Tuning a minibinder against the repressor AseR

The surface this binder covers on AseR, a bacterial helix-turn-helix transcriptional repressor, centers on a helix rich in alanine and methionine. Beside it lie a loop with exposed backbone groups and a charged rim of glutamates and arginines. The starting design, a helical minibinder of 86 residues, meets this surface with its first, third and fourth helices.

Target sequence: MAHITFTETVTIHQALSDPLRILIMRLLMERELCVCELVRALEEPQYKVSRHLAVLKNAGLVRDWREGTWMHYELAPTLPETWMAALRALMAVWDTQTEIQATLWRLHQRADRKPGEAVGCCKE

Starting binder: DPLAVVAQVILVFLPDLFEQLLRRTSSGSLRTILLTAKATVQQQQQQQREHNKEWEEVEKKGKNSPEAKEERAKLRAKRRKILRGA

Structure prediction before any mutation:
């Protein structure tokens, strides 16, 4: 079990203190996503989404990996169970918010495709 | 159910309060809601601990092997079920 220090705990709270980063976290709780899927669901420019993903990655909340030519993001695979329980409890609170519901709705417009499949912004 | 959500939030963030509530409720629907919330959170935490151990074992096998990729995909699906409560 990973041990998270007090300083790392503060960094996690700071990373979650932003509306766009909360939306990103909620989307990644649904499944792993490429940056294109995040951009589409969030309706924000890619440079801004990528900047916020970097903050979440630095806090240890998400990780990235490359699948061929595509960058994918997911919740950090080994987040401690206490943090996962906290995120799940927060998800129930977050899902009462209209902005969260709208963002999830936009993501689910493509929910029938397989996880990890490229979307338009990743196609060439 | 709103009461189930509140019970889980209290348990996660205020566990001493949750235990005081549980000790002070007699039998009935409120006690059932509290016990169900406790069992649910405990099961999810146990499942997450098991997932984390399995993930670490896969990472020891070489990060880019085809076998590791397949096992990671299975573990990702398992975690999605844990988060959704399914």
């Amino acid at each position: 079990m990973a041990h998270i220090t007090f300083t790392e705990t503060v960094t996690i709270h700071q990373a979650l203190s932003d509306p766009l980063r909360i939306l990103i976290m909620r989307l990644l709780m649904e499944r792993e996503l490429c940056v294109c899927e995040l951009v589409r669901a969030l309706e924000e420019p890619q440079y801004k989404v990528s900047r916020h993903l970097a903050v979440l990655k630095n806090a240890g909340l998400v990780r990235d990996w490359r699948e061929g030519t595509w960058m994918h993001y997911e919740l950090a695979p080994t987040l401690p169970e206490t943090w996962m329980a906290a995120l799940r409890a927060l998800m129930a609170v977050w899902d009462t918010q209209t902005e969260i519901q709208a963002t999830l709705w936009r993501l689910h417009q493509r929910a029938d495709r397989k996880p990890g499949e490229a979307v338009g912004c990743c196609k060439e | 159910d709103p009461l189930a959500v509140v019970a889980q939030v209290i348990l996660v963030f205020l566990p001493d309060l949750f235990e005081q509530l549980l000790r002070r409720t007699s039998s009935g629907s409120l006690r059932t809601i509290l016990l169900t919330a406790k069992a649910t959170v405990q099961q999810q935490q146990q499942q997450q601990r098991e997932h984390n151990k399995e993930w670490e074992e896969v990472e020891k096998k070489g990060k880019n092997s085809p076998e590791a990729k397949e096992e990671r995909a299975k573990l990702r699906a398992k975690r999605r079920k844990i988060l959704r409560g399914a």

Every structure and binding outcome here is computed, and none is measured. All substitutions are in the binder, and each mutant is compared with the parent, meaning the best design up to that point.

1. R79Q/R80E replaces two arginines on helix 4. R79 hydrogen-bonds to the target backbone at L75 and A76, while R80 forms a salt bridge with target E32. Under these substitutions, predicted affinity holds roughly steady, and the parent stays. Those bonds disappear, but binder K63 and N64 find target D64 and R66, which may compensate.

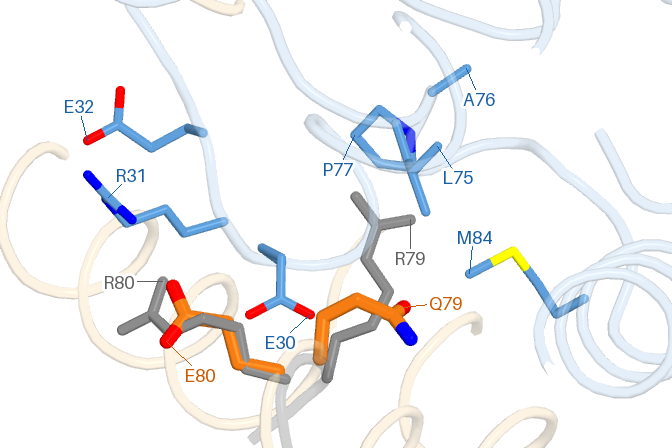
R79Q/R80E near target R31, E32, L75 and M84, with old side chains in gray, new ones in orange and target residues in blue. These views use one predicted model apiece and draw its polar contacts as dashes; the text counts only contacts that most of the models share.

2. Q45N/R72D shortens a glutamine lying against target E81 and A85 and reverses a positive charge near target R63. Here's the takeaway: predicted binding deteriorates sharply. The complex cannot be modelled reliably, so contacts offer no explanation, even though an aspartate near an arginine looks attractive on paper.

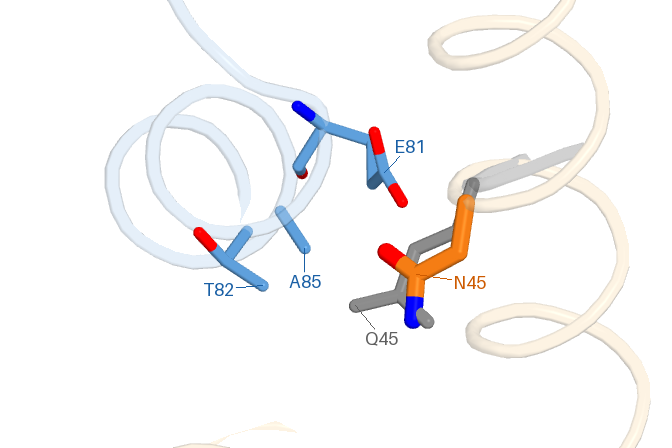
Q45N beside target E81, T82 and A85.

3. A change is made to helix 4: K69R/R80H/I82V. R80 pairs with target E32, while K69 and I82 only graze target E67 and R88, respectively. The predicted outcome for binding is a decline. H80 rests against target E30 and R31 without a salt bridge, and helix 1 loses contacts with target R88, A89 and L90. Either loss could contribute.

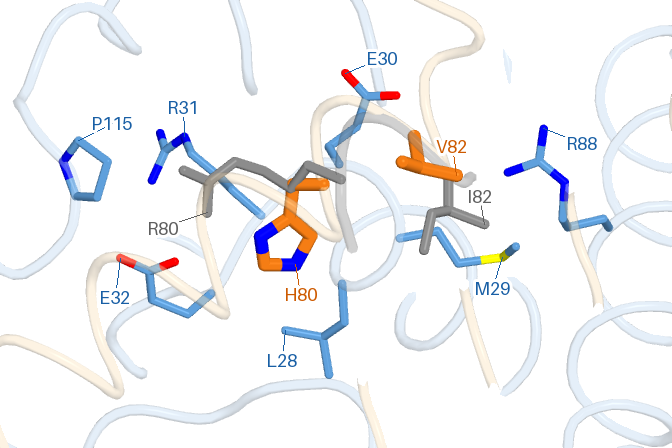
R80H/I82V with target E30, R31, E32 and R88.

4. V5M/G85V enlarges two residues at the edge of the interface, which brush target A92 and R88, respectively. In this mutant, modelled binding is about preserved, and the parent stays. Binder M5 now sits against target A92, but binder Q8 loses its hydrogen bond to target R88, so gains and losses may cancel.

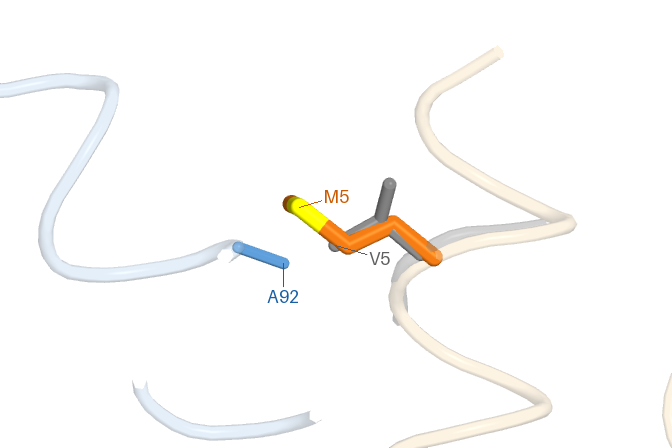
V5M next to target A92.

5. Q48T/R80K alters a glutamine touching target E81 and M84, along with the arginine paired with target E32. Under Q48T/R80K, predicted affinity goes up, and this becomes the parent. T48 keeps both neighbors, and K80 hydrogen-bonds to the backbone of target E30. Farther off, binder L11 and V41 meet target M1, and binder P15 meets target H3. This new hold on the target's N-terminus may explain the gain, though neither substitution can be credited alone.

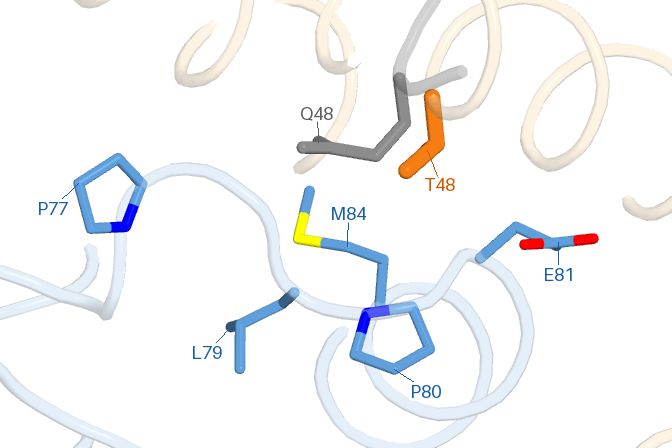
Q48T among target L79, P80, E81 and M84.

6. L11F/R49Q/L83A involves three separate sites: L11 touches target M1, R49 forms a salt bridge with target E81, and L83 nestles against target M29 and M84. The takeaway is that computed binding deteriorates severely. No dependable bound structure emerges. Removing a charge pair and shrinking a hydrophobic side chain are both plausible costs, as is crowding by the new ring.

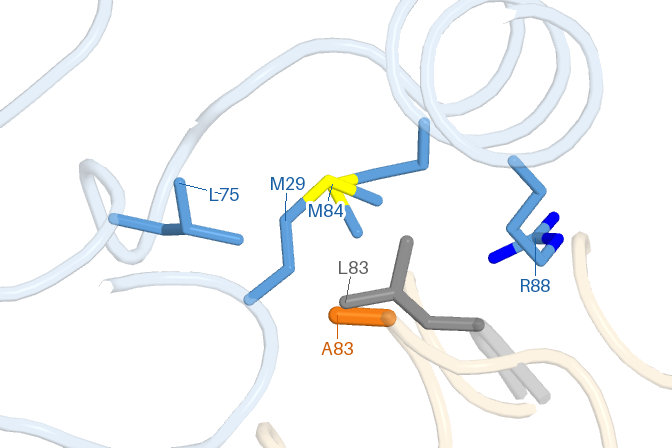
L83A with target M29, L75, M84 and R88.

7. The binder receives S29D/H51F. S29 has no lasting contact with the target, and H51 only skims target P77. The predicted outcome for binding is a steep decline. F51 settles against that proline, yet the contacts with target M1 and H3 vanish. Their loss may be the cost, but the local contacts do not explain why it happens.

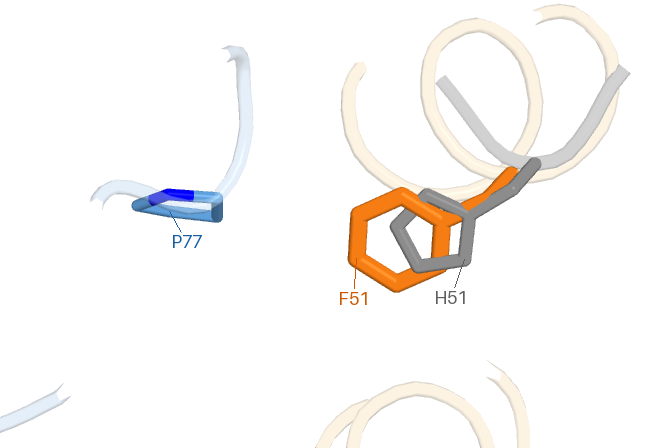
H51F beside target P77.

8. L11D/T48Y swaps the leucine on target M1 and the threonine against target E81 and M84. In this mutant, predicted binding is greatly diminished, and the binder's placement becomes uncertain. A carboxylate is probably a poor partner for methionine, and tyrosine may be too large for the threonine's space.

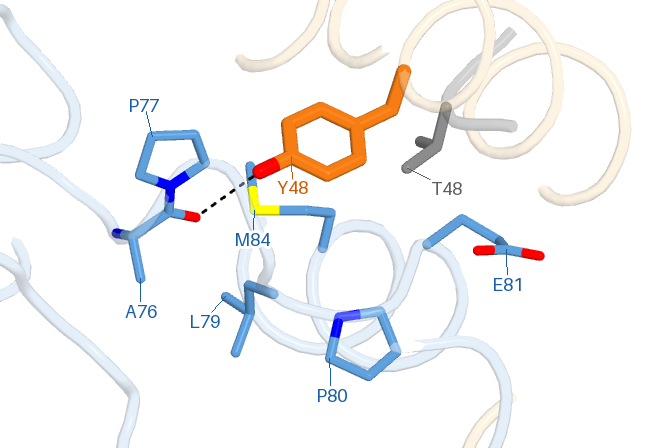
T48Y among target P77, L79, E81 and M84.

9. T40A/Q45M/T48A falls entirely on helix 3. T40 grazes target R88, Q45 hydrogen-bonds to the backbone of target A2, and T48 touches target E81 and M84. Under these substitutions, computed affinity goes down. A48 keeps its neighbors, but M45 lies against target E81, T82 and A85, and contacts with the target's N-terminus are lost. Methionine cannot reproduce glutamine's hydrogen bond, which may help release that segment.

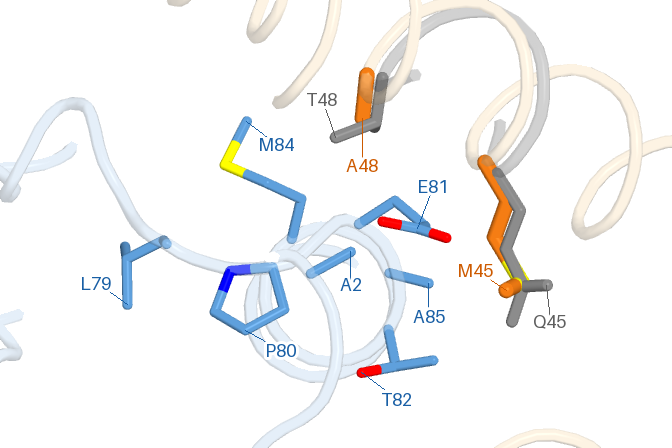
Q45M/T48A with target A2, E81, T82, M84 and A85.

10. Q45R/R76K changes the same glutamine at target A2, plus an arginine paired with target E74. Here's the takeaway: modelled binding deteriorates markedly. K76 bridges to both target E32 and E74, but R45 retains only target E81, and the contacts with target M1, A2 and H3 go. An extra salt bridge apparently cannot make up for them.

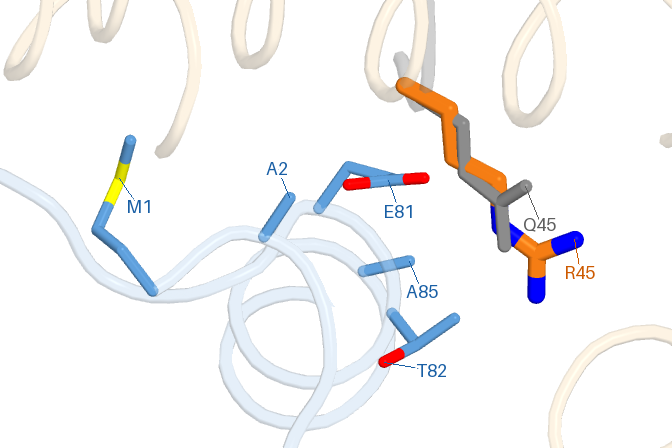
Q45R near target M1, A2 and E81.

11. A change is made to two binder glutamines: Q8F/Q44M. Q8 hardly reaches target R88, while Q44 lies against target A85 and R88 and hydrogen-bonds to the backbone of target M84. The predicted outcome for binding is an improvement, making this the parent. F8 covers target R88 and A89, and M44 spans target M84, A85 and R88. Nonpolar side chains probably suit these alanines and the arginine's hydrocarbon stem, though the two contributions cannot be separated.

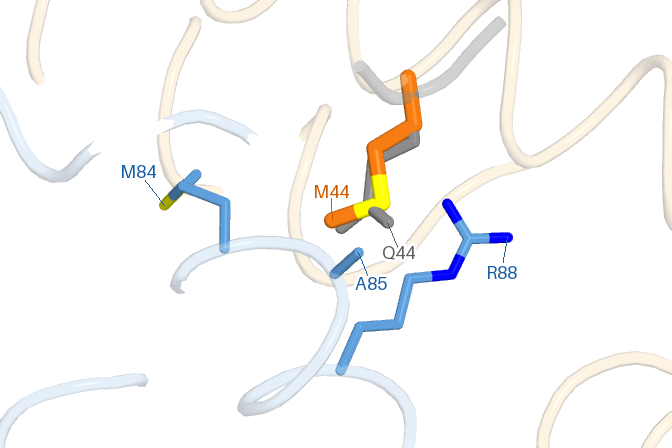
Q44M against target M84, A85 and R88.

12. V12M/Q42N lengthens a valine facing target A85 and A89 and shortens a glutamine touching target M1. For this mutant, computed binding is strongly diminished. M12 keeps the same partners, N42 loses regular contact, and binder L11 and V41 part from target M1. The shorter amide may not reach, or the longer methionine may push the surfaces apart.

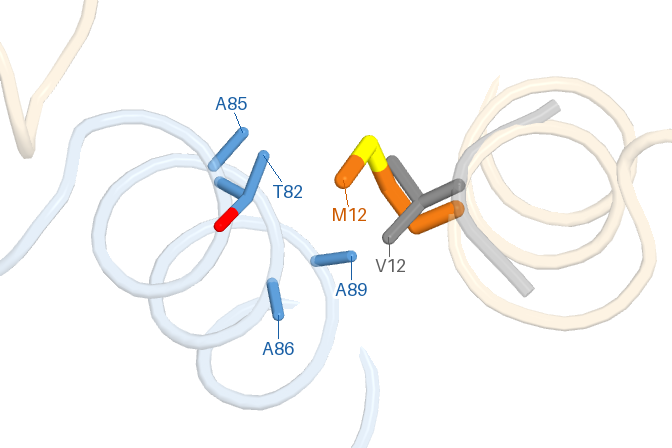
V12M facing target A85, A86 and A89.

13. V41F/R49E/R84W replaces a valine on target M1 and two arginines that pair with target E81 and E30, respectively. Under this combination, predicted affinity goes far down. F41 touches target M1 and A85, and W84 lies against target R26 and M91. However, both salt bridges are gone, and E49 puts a negative charge beside target E81. These electrostatic costs probably outweigh the added packing.

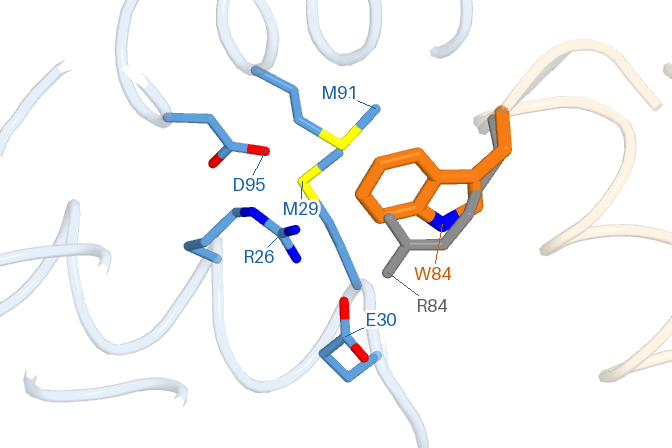
R84W among target R26, E30 and M91.

14. T40I/R79M/L83F alters a threonine at the fringe of target R88, an arginine bonded to target E74, L75 and A76, and the leucine against target M29 and M84. The takeaway is that expected binding deteriorates badly, with no trustworthy arrangement of the complex. Since mutant 1 tolerates losing R79, crowding by F83 is a reasonable suspect, although an unproven one.

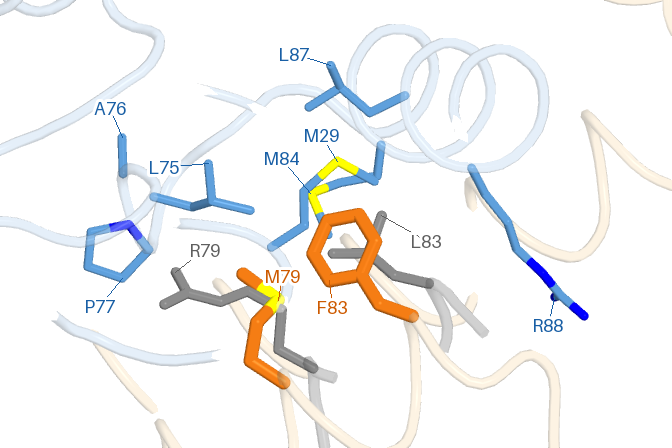
R79M/L83F with target M29, L75, A76 and M84.

15. The binder takes on V12T/L83W/R84M. V12 faces target A85 and A89, L83 meets target M29 and M84, and R84 pairs with target E30. The computed outcome for binding is a large decline, and the new contacts cannot be assigned with confidence. Every mutant replacing L83 has fared this way, suggesting a snug fit for leucine, but each carries other substitutions too.

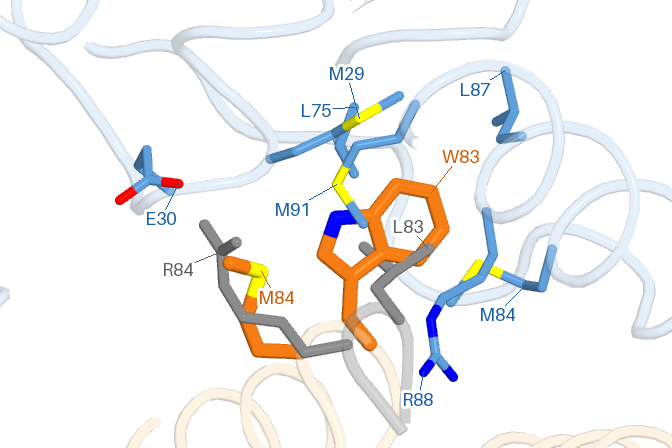
L83W/R84M near target M29, E30, M84 and M91.

16. F8T/E56N/R72Q removes the ring over target R88 and A89, a glutamate touching target T78, and a positive charge near target R63. In this mutant, predicted binding is roughly preserved, so the parent stays. T8 and N56 make only glancing contact, and Q72 makes none consistently. The ring seems dispensable here, perhaps because charge repulsion eases and binder V5 reaches target A92.

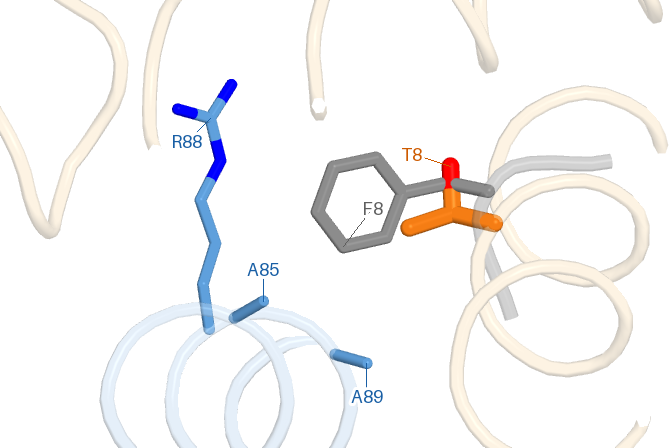
F8T beside target A85, R88 and A89.

17. F8W/M44Y enlarges the two residues that together cover target M84, A85, R88 and A89. Under F8W/M44Y, modelled affinity goes down. Both keep their partners, and they add hydrogen bonds to the target backbone, W8 at A85 and Y44 at M84. Yet contacts with target M1 and H3 disappear, suggesting that the bigger rings shift the binder away from that segment.

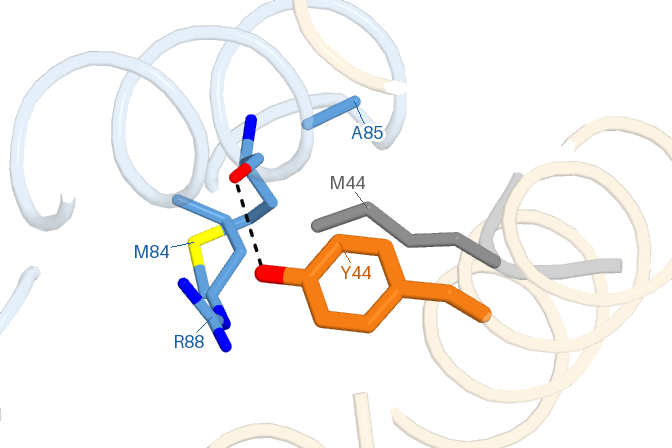
M44Y against target M84, A85 and R88.

18. F8Y/L11I/R76M modifies the ring on target R88 and A89, the leucine on target M1, and the arginine paired with target E74. Here's the takeaway: predicted binding deteriorates drastically. No convincing complex is available to show why. The missing charge may matter, as may the added hydroxyl or isoleucine's different branching.

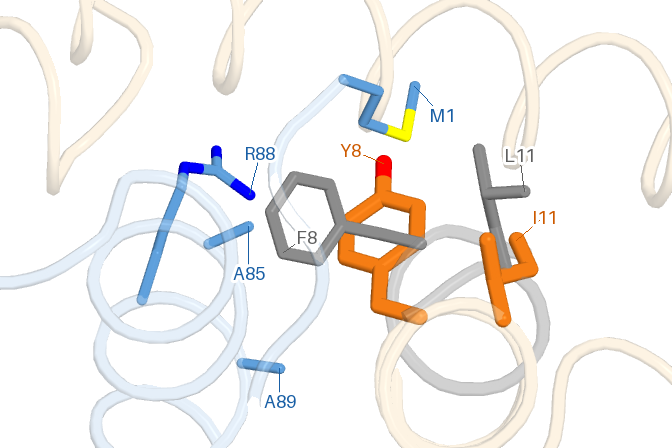
F8Y/L11I with target M1, R88 and A89.

19. A change is made near the start of the binder: D1S/V9A/L11M. D1 has no regular target partner, V9 touches target A89, and L11 touches target M1. The predicted outcome for binding is an improvement, and the substitutions are kept. S1 remains free, M11 stays on target M1, and binder A9 and V12 ease away from target A89. A flexible methionine may fit the target's N-terminus better, but the contacts do not clearly explain the gain.

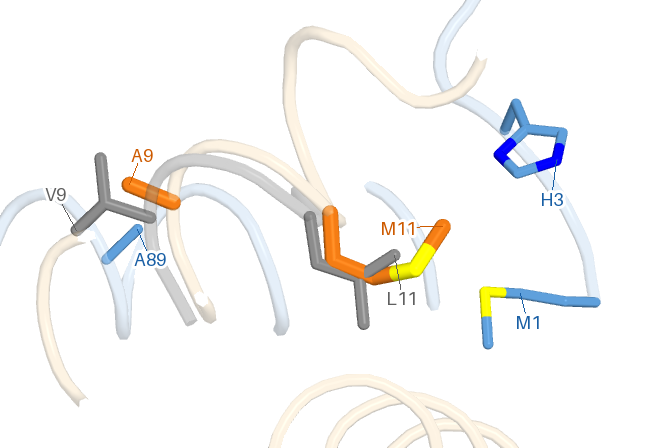
V9A/L11M near target M1, H3 and A89.

The best design overall is mutant 19, which accumulates Q48T/R80K, Q8F/Q44M and D1S/V9A/L11M. It is predicted to bind far better than the starting design, and its interface is modelled with confidence.

Final binder: SPLAVVAFAIMVFLPDLFEQLLRRTSSGSLRTILLTAKATVQQMQQQTREHNKEWEEVEKKGKNSPEAKEERAKLRAKRKKILRGA

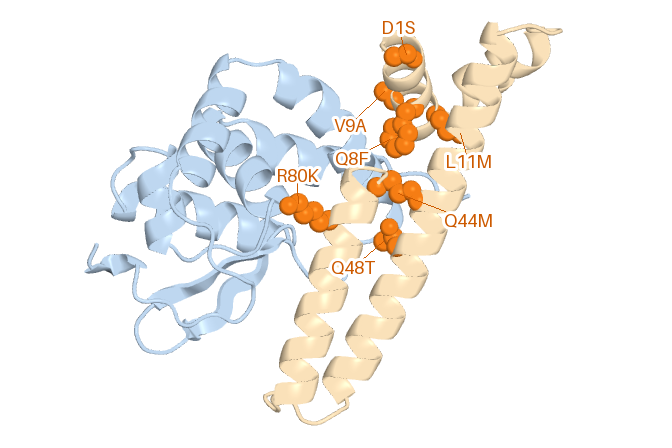
The whole final complex, with the target in pale blue, the binder in pale orange and side chains that differ from the start as orange spheres.

So what does AseR want from a binder? Over the target helix from M84 to A89, the predictions favor nonpolar side chains of moderate size, supplied by binder F8, V12, F13 and M44, although the ring at position 8 appears replaceable. They also favor keeping leucine at binder position 83, against target M29 and M84, and a compact residue such as threonine at 48.

The favored designs hold the target's N-terminus as well, using binder M11, P15, V41 and Q42 for packing and Q45 for a hydrogen bond to its backbone. Around the rim, positive side chains meet glutamates: binder R49 pairs with target E81, binder R76 with target E74, and binder K80 and R84 with target E30. Binder N52, W55 and R79 line the target from L75 to L79, though the arginine can be lost in at least one combination.

Because the substitutions come in groups, advice on any single position is an inference. With that caution, the predictions favor avoiding negative charge at binder positions 11 and 49, larger side chains at 12, 44, 48 and 83, and replacements for Q45. Most consistently, they disfavor gaining a local contact at the expense of the hold on the target's N-terminus.